# Mutating a minibinder against a halobacterial dirigent-like protein

The starting design was a 64-residue minibinder that laid three strands and part of a helix against a dirigent-like protein from Halobacteria. All structures and binding outcomes here were computed, not measured.

Target sequence: MSTRVPDEGSEPRGDAVDHADGVSRRVALGLFGLGALGIAASSSAHAAPDERCFSVTDGRIEGRILPSGIETEGTLTGAGPFNGSTALSIAQLAPSAGLTGSPVPPTTLSYTGTFEITTKRGTLTLEDVGIFDADLTTDGEFTSRGRVVGGTGRWEDARGVLFFYGDAAADQTFTARVNGTVCVPK

Starting binder: GITYEILAIKIRPNPNNIRVMVLLEKTKDGKSEIVALYLEFPPGTSESEILKTIKEIIEEAEKQ

Here is the predicted structure of the unmutated complex.
């Protein structure tokens, strides 16, 4: 989110082009629309001549952390062809390293896992890498990048990246925003 | 050397600050690990200033 400008653009970094935009639940437009929760995406999901690409801007997941603590389930809406159910299964979880001189909260965890989106037209499977503040009594913040590693139906041979960011709460619920692009062969 | 790649950024505006989470991938000697970077900025700080600060921090960290 910007200062004097109610909305902001993301700057490309290196050769990446960022097309993400978004809206938050906050009412004040210039304060905290989805643009204020921007994701710097390094994705270049420009379609090749024989690919079809599907994009999501500011999709929403509402879900819960399951009793295992390393699995979630949820519902993705506002994402067009990506709408459906979601499931995360964490494979690796460890305290996050920080940069020298830039300490992280001691509750910060890094994780890798498998994130699946089951849509009407097939299942999309992503390798998800993220960071998560496990202190759910304060703000349970997380962000991650899901790289497509497989799909069925419409999503067969898909490639692309989805970015997730959101918050988990003490009652084991979470919400997230989703941005990104996934392409399939025509 | 050491390189860092930004994988994702979350910017959360709050009443009294803007909190930023940065998901980084550190690569050293062909080995990679996930690194987190948390920052806070005054309310009203622009996205371009936030990104510039992140870039500067990463560039300094790459010097070891």
């Amino acid at each position: 989110m910007s200062t004097r400008v109610p909305d902001e653009g993301s700057e490309p970094r290196g050769d990446a082009v960022d097309h993400a935009d978004g809206v938050s639940r906050r009412v004040a437009l210039g304060l905290f629309g989805l643009g204020a929760l921007g994701i710097a995406a390094s994705s270049s999901a420009h379609a090749a001549p024989d690919e079809r690409c599907f994009s999501v801007t500011d999709g929403r997941i509402e879900g819960r952390i399951l009793p295992s603590g390393i699995e979630t389930e949820g519902t993705l809406t506002g994402a067009g062809p990506f709408n459906g159910s979601t499931a995360l299964s964490i494979a690796q979880l460890a305290p996050s390293a920080g940069l020298t001189g830039s300490p992280v909260p001691p509750t910060t965890l890094s994780y890798t896992g498998t994130f699946e989106i089951t849509t009407k037209r097939g299942t999309l499977t992503l390798e998800d890498v993220g960071i998560f503040d496990a202190d759910l009594t304060t703000d349970g913040e997380f962000t991650s990048r899901g790289r497509v590693v497989g799909g069925t139906g419409r999503w067969e041979d898909a490639r692309g990246v989805l970015f997730f960011y959101g918050d988990a709460a003490a009652d084991q619920t979470f919400t997230a925003r989703v941005n990104g692009t996934v392409c399939v062969p025509k | 050397g050491i390189t860092y790649e930004i994988l994702a950024i979350k910017i959360r505006p709050n009443p009294n600050n803007i909190r930023v989470m940065v998901l980084l991938e550190k690569t050293k000697d062909g080995k990679s690990e996930i690194v987190a970077l948390y920052l806070e900025f005054p309310p009203g700080t622009s996205e371009s200033e936030i990104l510039k600060t992140i870039k500067e921090i990463i560039e300094e960290a790459e010097k070891q």

The binder's Lys10, Arg12 and Arg19 formed salt bridges with an acidic target patch of Asp139, Glu141 and Asp167. Its Met21 and Leu23 rested on target Ile131, while its Tyr4, Leu24, Val35, Leu37 and Ala61 gathered around Leu99 in a target loop.

Below, mutated residues are always the binder's, and the partners they touch are the target's.

## Step 1

Strands 2 and 3 received Val22 to Ile, Leu23 to Ile, Leu24 to Phe and Ile34 to Leu. The first two had met Ile131, Leu24 touched Leu99, and Ile34 touched Ser110 and Val129.

This binder was predicted to engage the target about as tightly as the running best, still the starting design, which stayed. Ile23 lost Ser144 and Leu34 lost Ser110, but these hydrophobic swaps probably preserved enough packing.

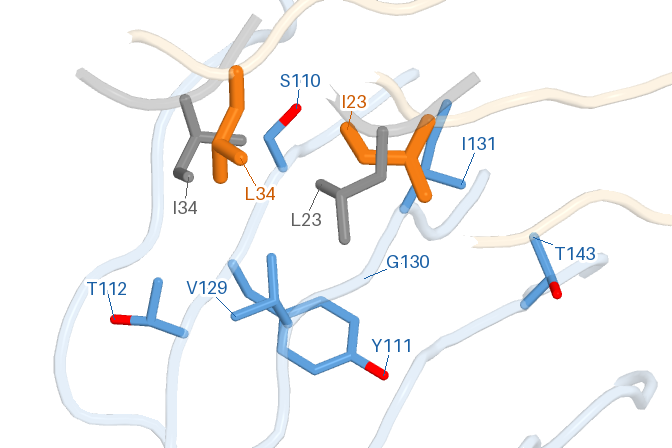
Leu23 to Ile and Ile34 to Leu near target Ser110, Val129 and Ile131, with old side chains gray, new ones orange and target residues blue. The close-ups each come from a single predicted structure, whose polar contacts are dashed; only those that persist from model to model count as bonds in the text.

## Step 2

Next came Ile6 to Trp, Arg12 to Asn, Pro13 to Leu and Val22 to Tyr. Arg12 had bridged all three patch acids, Val22 grazed Ile131, and the others lacked steady partners.

The set hindered predicted binding and was dropped. Trp6 reached Phe163 and Asn12 hydrogen-bonded to Asp139, but these may not have repaid the lost salt bridges.

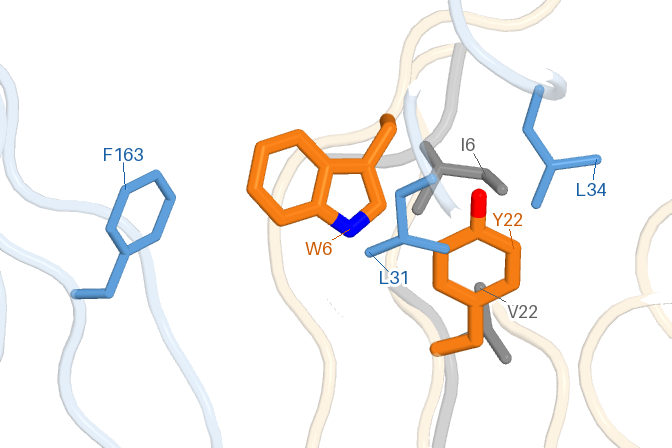
Ile6 to Trp and Val22 to Tyr, with target Leu31, Leu34 and Phe163.

## Step 3

Ala8 to Ser, on strand 1, accompanied Ser48 to Glu, Lys52 to Glu and Ile57 to Lys in the helix. Ala8 had brushed Thr143, Ser144 and Phe163, and Ile57 Leu99; the others had no steady contact.

These mutations were predicted to benefit binding, and all four entered the running best. Ser8 hydrogen-bonded to Thr143, and the shifted pose added a backbone bond between binder Ala36 and target Leu99. Both plausibly helped, though no mutation was tested alone.

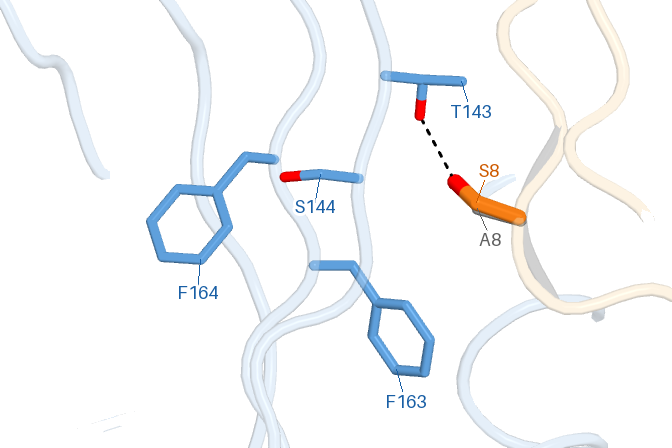
Ala8 to Ser beside target Thr143, Ser144 and Phe163.

## Step 4

The mutations were Lys10 to Ala, Ile11 to Met, Arg12 to Gly and Leu51 to Gln. Lys10 and Arg12 had paired with the acidic patch; Ile11 and Leu51 skimmed Leu31 and Leu34, respectively.

Computationally, this variant bound far less favorably than the running best and was discarded. Met11 and Gln51 found Phe32, but stripping both long, positive side chains from the patch likely cost more.

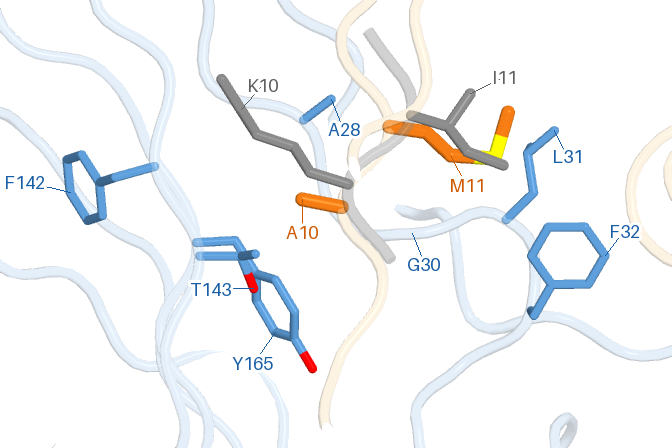
Lys10 to Ala and Ile11 to Met, with target Phe32, Thr143 and Tyr165.

## Step 5

This step combined Leu7 to Val, Ile9 to Gly, Arg12 to Lys and Ile58 to Tyr. In order, the old residues had met Arg145, Leu34, the acidic patch and, faintly, Leu99.

The variant was expected to hold the target about as tightly as the running best, which remained. Val7 still touched Arg145 and Lys12 kept all three salt bridges, suggesting that either positive side chain could serve.

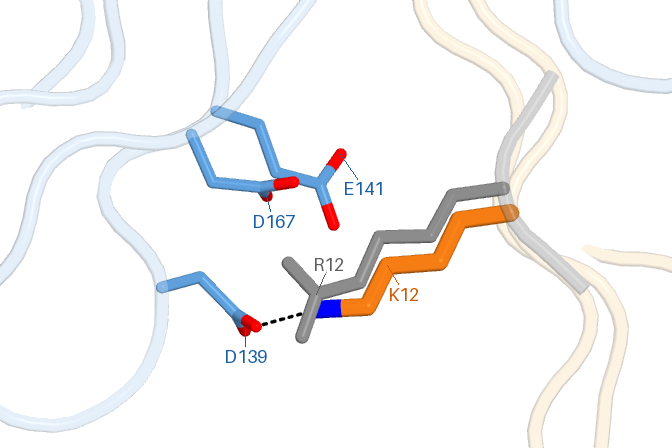
Arg12 to Lys beside target Asp139, Glu141 and Asp167.

## Step 6

Lys10 to Leu, Arg19 to Lys, Met21 to Leu and Leu23 to Asn came together. Lys10 and Arg19 had bridged to Glu141, while Met21 and Leu23 lay across Ile131 and nearby strands.

The combination was roughly neutral for predicted binding and was not kept. Leu10 leaned on Glu141, Thr143 and Tyr165, Lys19 paired with Asp133, and Asn23 hydrogen-bonded to the Val129 backbone. These gains perhaps offset lost salt bridges and Leu21's smaller footprint.

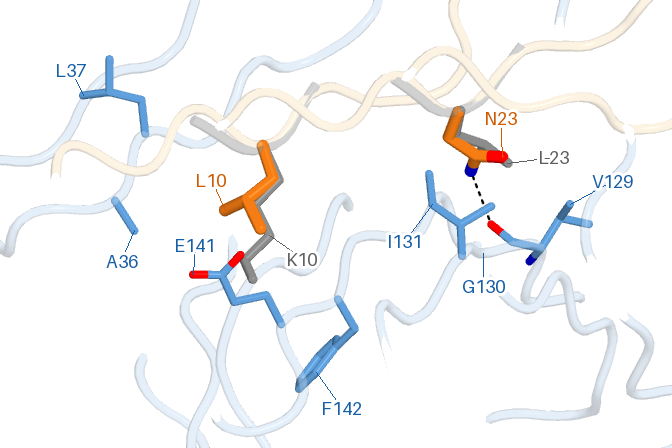
Lys10 to Leu and Leu23 to Asn, with target Val129, Ile131 and Glu141.

## Step 7

Here the mutations were Leu23 to Met, Leu37 to Trp, Leu51 to Glu and Gln64 to Trp. Leu23 had covered Val129 through Ile131 and Ser144, Leu37 touched Leu99, Leu51 grazed Leu34, and Gln64 met Thr100.

Modelling found them strongly detrimental, leaving the running best unchanged. Met23, Trp37 and Trp64 kept their partners, but binder Leu24 and Val35 lost Leu99. The bulky Trp37 may have disturbed that cluster.

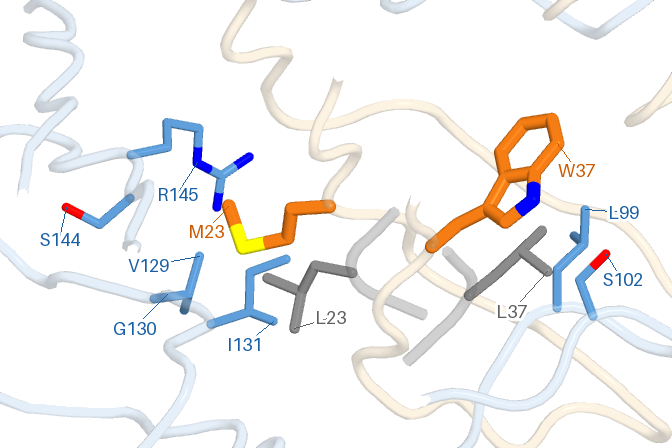
Leu23 to Met and Leu37 to Trp, with target Leu99, Val129 and Ile131.

## Step 8

Ile11 to Phe and Leu23 to His joined Lys57 to Thr and Ala61 to Ser. Ile11 had skimmed Leu31, Leu23 covered Val129 through Ile131, and the helix pair lay against Leu99, Lys57 only lightly.

In the computation, binding compared very unfavorably with the running best, which stayed. His23 touched only Ile131 and Thr143, and binder Lys10 lost Glu141, Tyr165 and Gly166. A ring at 23 possibly fitted poorly against the target's strands.

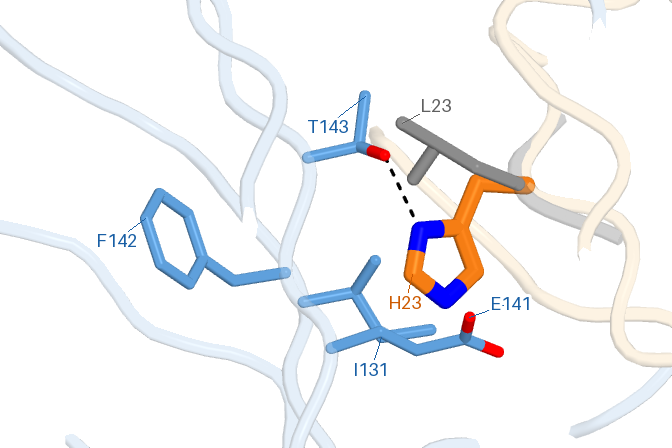
Leu23 to His near target Ile131 and Thr143.

## Step 9

The set was Leu7 to Asn, Ile9 to Leu, Leu23 to Phe and Glu47 to Ala. These residues had touched Arg145, Leu34, the Ile131 strand and Gly30, respectively.

This binder was predicted to engage far less tightly than the running best and was set aside. Asn7 merely grazed Arg145, Phe23 lost Ser144, and Ala47 had no steady partner. Weaker packing at 7 and bulk at 23 were both plausible causes.

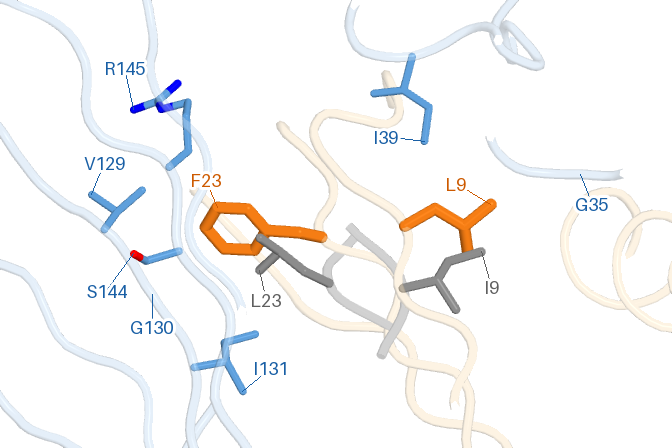
Leu23 to Phe and Ile9 to Leu, with target Ile39, Val129 and Ile131.

## Step 10

Leu7 to Tyr, Lys10 to Tyr, Arg12 to Lys and Val22 to Tyr followed. Leu7 had rested on Arg145, Lys10 and Arg12 bridged the acidic patch, and Val22 brushed Ile131.

The set greatly hindered modelled binding and was dropped. Tyr10 hydrogen-bonded to Asp167 and Lys12 kept its bridges, but binder Leu23, Leu24 and Ile34 each lost a contact. Since Lys12 was tolerated in step 5, the tyrosines seemed likelier causes.

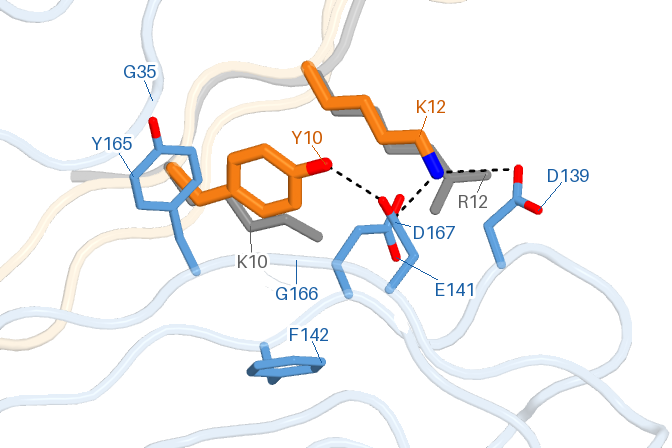
Lys10 to Tyr and Arg12 to Lys, with target Glu141, Tyr165 and Asp167.

## Step 11

The strands received Ser8 to Asn, Ile9 to Met, Arg19 to Val and Tyr38 to Phe. Ser8 had bonded to Thr143, Ile9 touched Leu34, Arg19 bridged Glu141, and Tyr38 met Val104, Pro105 and Thr108.

Relative to the running best, which stayed, these were predicted to be about neutral. Phe38 kept its packing without the hydroxyl. Asn8 added hydrogen bonds to Tyr165 and the target backbone, perhaps balancing the bridge lost at 19.

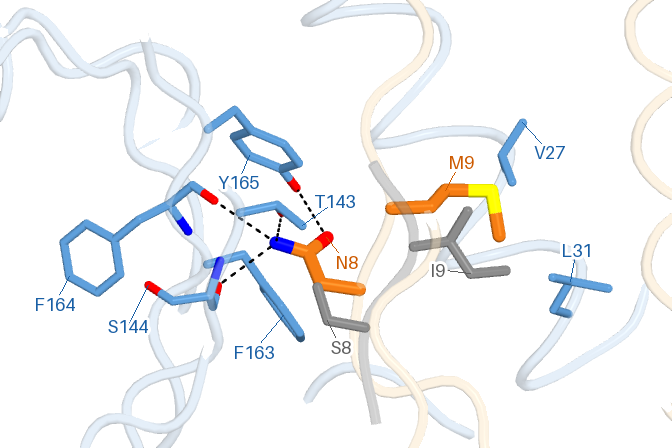
Ser8 to Asn and Ile9 to Met, with target Thr143, Ser144 and Tyr165.

## Step 12

Lys10 to Leu was tried with Val35 to Ala, Tyr38 to Leu and Glu52 to Lys. Lys10 had bridged Glu141 and Asp167, Val35 and Tyr38 met the Leu99 loop, and Glu52 had no steady partner.

Computationally, the variant bound comparably to the running best and did not replace it. Leu10 lay against Phe32, Glu141 and Tyr165, Ala35 against Ala97, and Leu38 against Val104 and Thr108. Position 10 apparently did not require a charge.

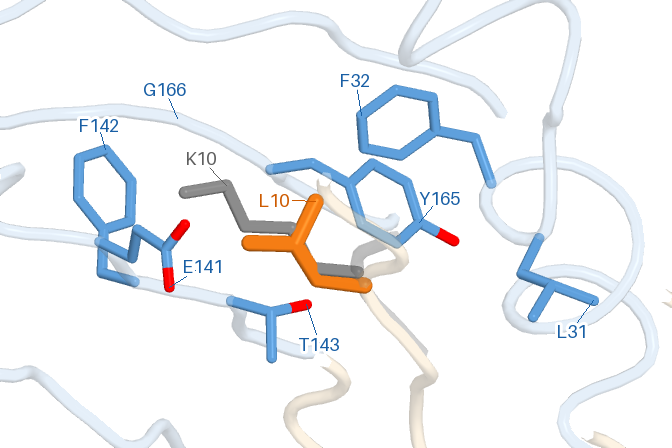
Lys10 to Leu near target Phe32, Glu141 and Tyr165.

## Step 13

This step made Lys10 to Asn, Met21 to Leu, Leu23 to Asn and Ile34 to Pro. Lys10 had faced the acidic patch, Met21 and Leu23 shared Ile131, and Ile34 touched Ser110 and Val129.

The variant was predicted to engage more tightly and became the running best, carrying all four forward. Asn10 hydrogen-bonded to the backbones of Phe142 and Gly166, Asn23 to that of Val129, and Pro34 rested on Ser110. Short amides probably suited these exposed backbone groups. Leu21 and Asn23 also appeared in the neutral step 6, so the gain may have needed Asn10, Pro34 or the retained Arg19.

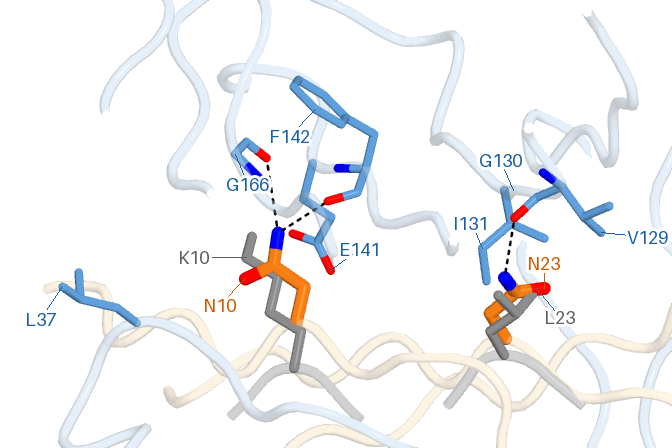
Lys10 to Asn and Leu23 to Asn, with target Val129, Phe142 and Gly166.

## Step 14

Next were Tyr4 to Arg, Leu7 to Pro, Asn10 to Pro and Leu37 to Ala. Tyr4 and Leu37 had flanked Leu99, Leu7 touched Arg145, and Asn10 bonded to the target backbone.

The set severely hindered predicted binding and was discarded. No reliable placement emerged, so contacts could not explain it. Proline lacks a backbone NH, and two in strand 1 could have disrupted the binder's sheet.

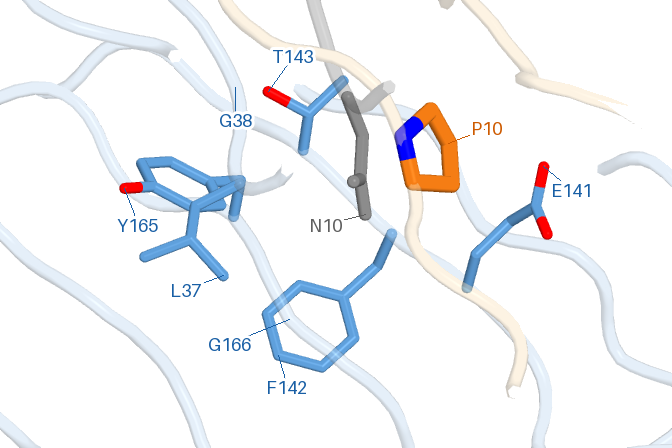
Asn10 to Pro, laid onto the earlier pose near target Phe142, Tyr165 and Gly166.

## Step 15

The mutations were Ile6 to Tyr, Arg19 to Tyr, Glu47 to Tyr and Lys57 to Thr. Arg19 had bridged Asp133 and Glu141, Glu47 touched Leu31, and Ile6 and Lys57 made only glancing contacts.

They were computed to be detrimental, and the running best stayed. Tyr19 touched Glu141 without salt bridges, and Tyr47 had no steady partner. Either loss may have contributed, although step 11 had tolerated an uncharged residue at 19.

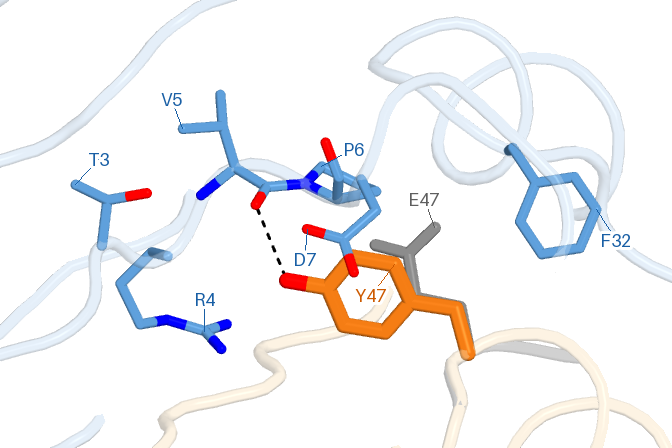
Glu47 to Tyr, with target Arg4, Val5 and Phe32.

## Step 16

Ile9 to Tyr, Arg12 to Gln, Leu21 to Thr and Glu47 to Trp came next. Ile9 had grazed Thr143 and Tyr165, Arg12 bridged Glu141 and Asp167, Leu21 covered Ile131, Glu141 and Phe142, and Glu47 met Leu31.

Computed binding compared very unfavorably with the running best, which remained. Without a trustworthy pose the cause was uncertain, but losing the charge at 12 echoed steps 2 and 4.

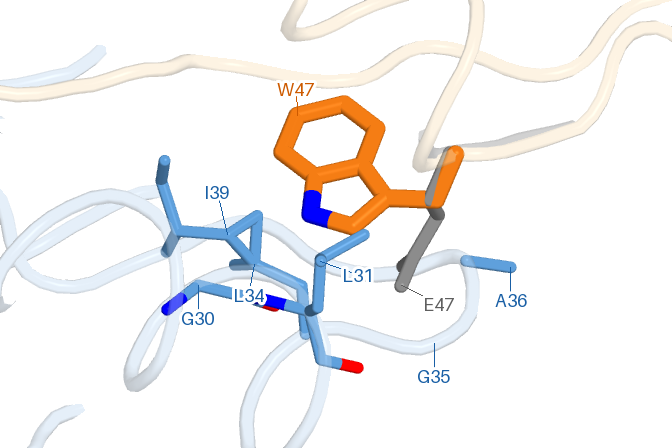
Glu47 to Trp, laid onto the earlier pose near target Gly30, Leu31 and Leu34.

## Step 17

This step combined Ile9 to Lys, Ile11 to Met, Pro34 to Ala and Leu37 to Asn. Ile9 had brushed Thr143 and Tyr165, Ile11 lacked steady partners, Pro34 touched Ser110, and Leu37 touched Leu99.

The binder was expected to engage far less tightly than the running best and was dropped. Asn37 still met Leu99, but binder Val35 no longer did. A polar amide may have suited that hydrophobic cluster poorly.

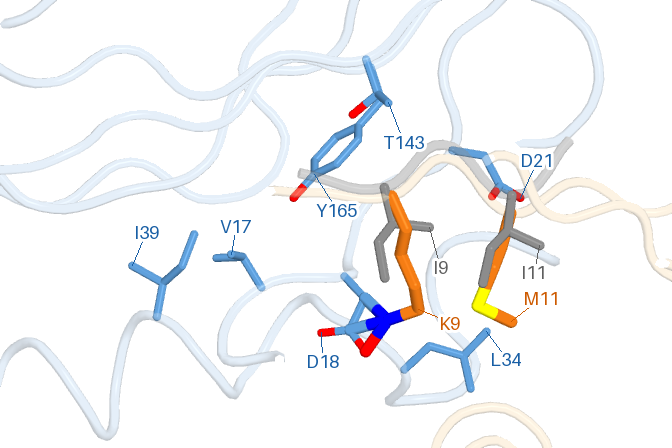
Ile9 to Lys and Ile11 to Met, with target Leu34, Thr143 and Tyr165.

## Step 18

The mutations were Asn10 to Leu, Pro34 to Lys, Lys57 to Glu and Lys63 to Ala. Asn10 had bonded to Phe142 and Gly166, Pro34 touched Ser110, Lys57 skimmed Leu99 and Ser102, and Lys63 had no steady contact.

The set greatly hindered predicted binding and was not kept. Lys34 gained a hydrogen bond to Thr112, while Leu10 packed without Asn10's backbone bonds. Leu10 had been tolerated twice, so the other mutations or the changed background probably contributed.

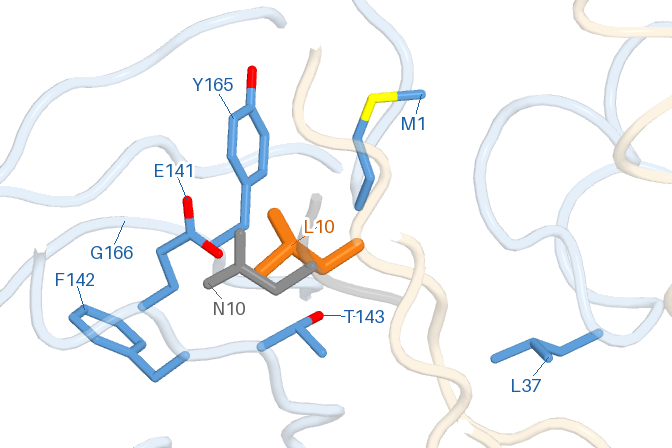
Asn10 to Leu near target Glu141, Thr143 and Tyr165.

## The final design

The overall best was the step 13 design, carrying the mutations of steps 3 and 13. It was predicted to bind better than the start, with a confidently modelled interface.

Final binder: GITYEILSINIRPNPNNIRVLVNLEKTKDGKSEPVALYLEFPPGTSEEEILETIKEKIEEAEKQ

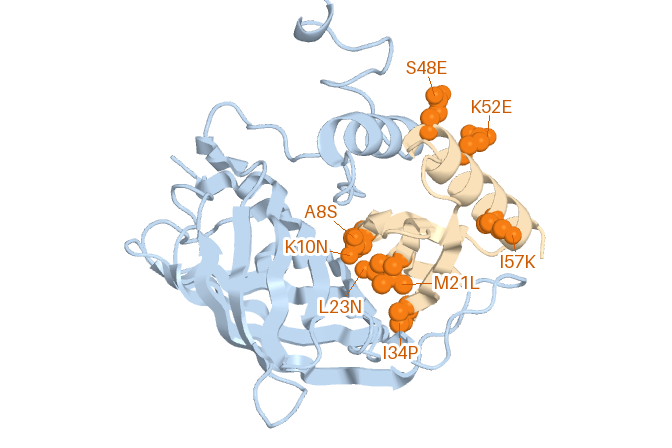
The final complex, with the target pale blue, the binder pale orange and side chains that differ from the start as orange spheres.

## What this target wants from a binder

Because mutations came in groups, these preferences were inferred. At the target's acidic patch, the predictions favored a positive side chain at binder position 12, supported by Arg19. Along the target's strands they favored small hydrogen-bonding residues, namely Ser8, Asn10 and Asn23, with hydrophobic Leu21 over target Ile131 and Pro34 against target Ser110.

Around target Leu99 they favored a hydrophobic cluster of binder Tyr4, Leu24, Val35, Leu37 and Ala61, braced by backbone bonds from binder Ala36. Aliphatic residues suited binder positions 7 and 51, and position 38 accepted Tyr, Phe or Leu.

The predictions disfavored sets that neutralized position 12, replaced Leu37, made position 51 polar, put rings at 22 or 23, or added prolines within strand 1.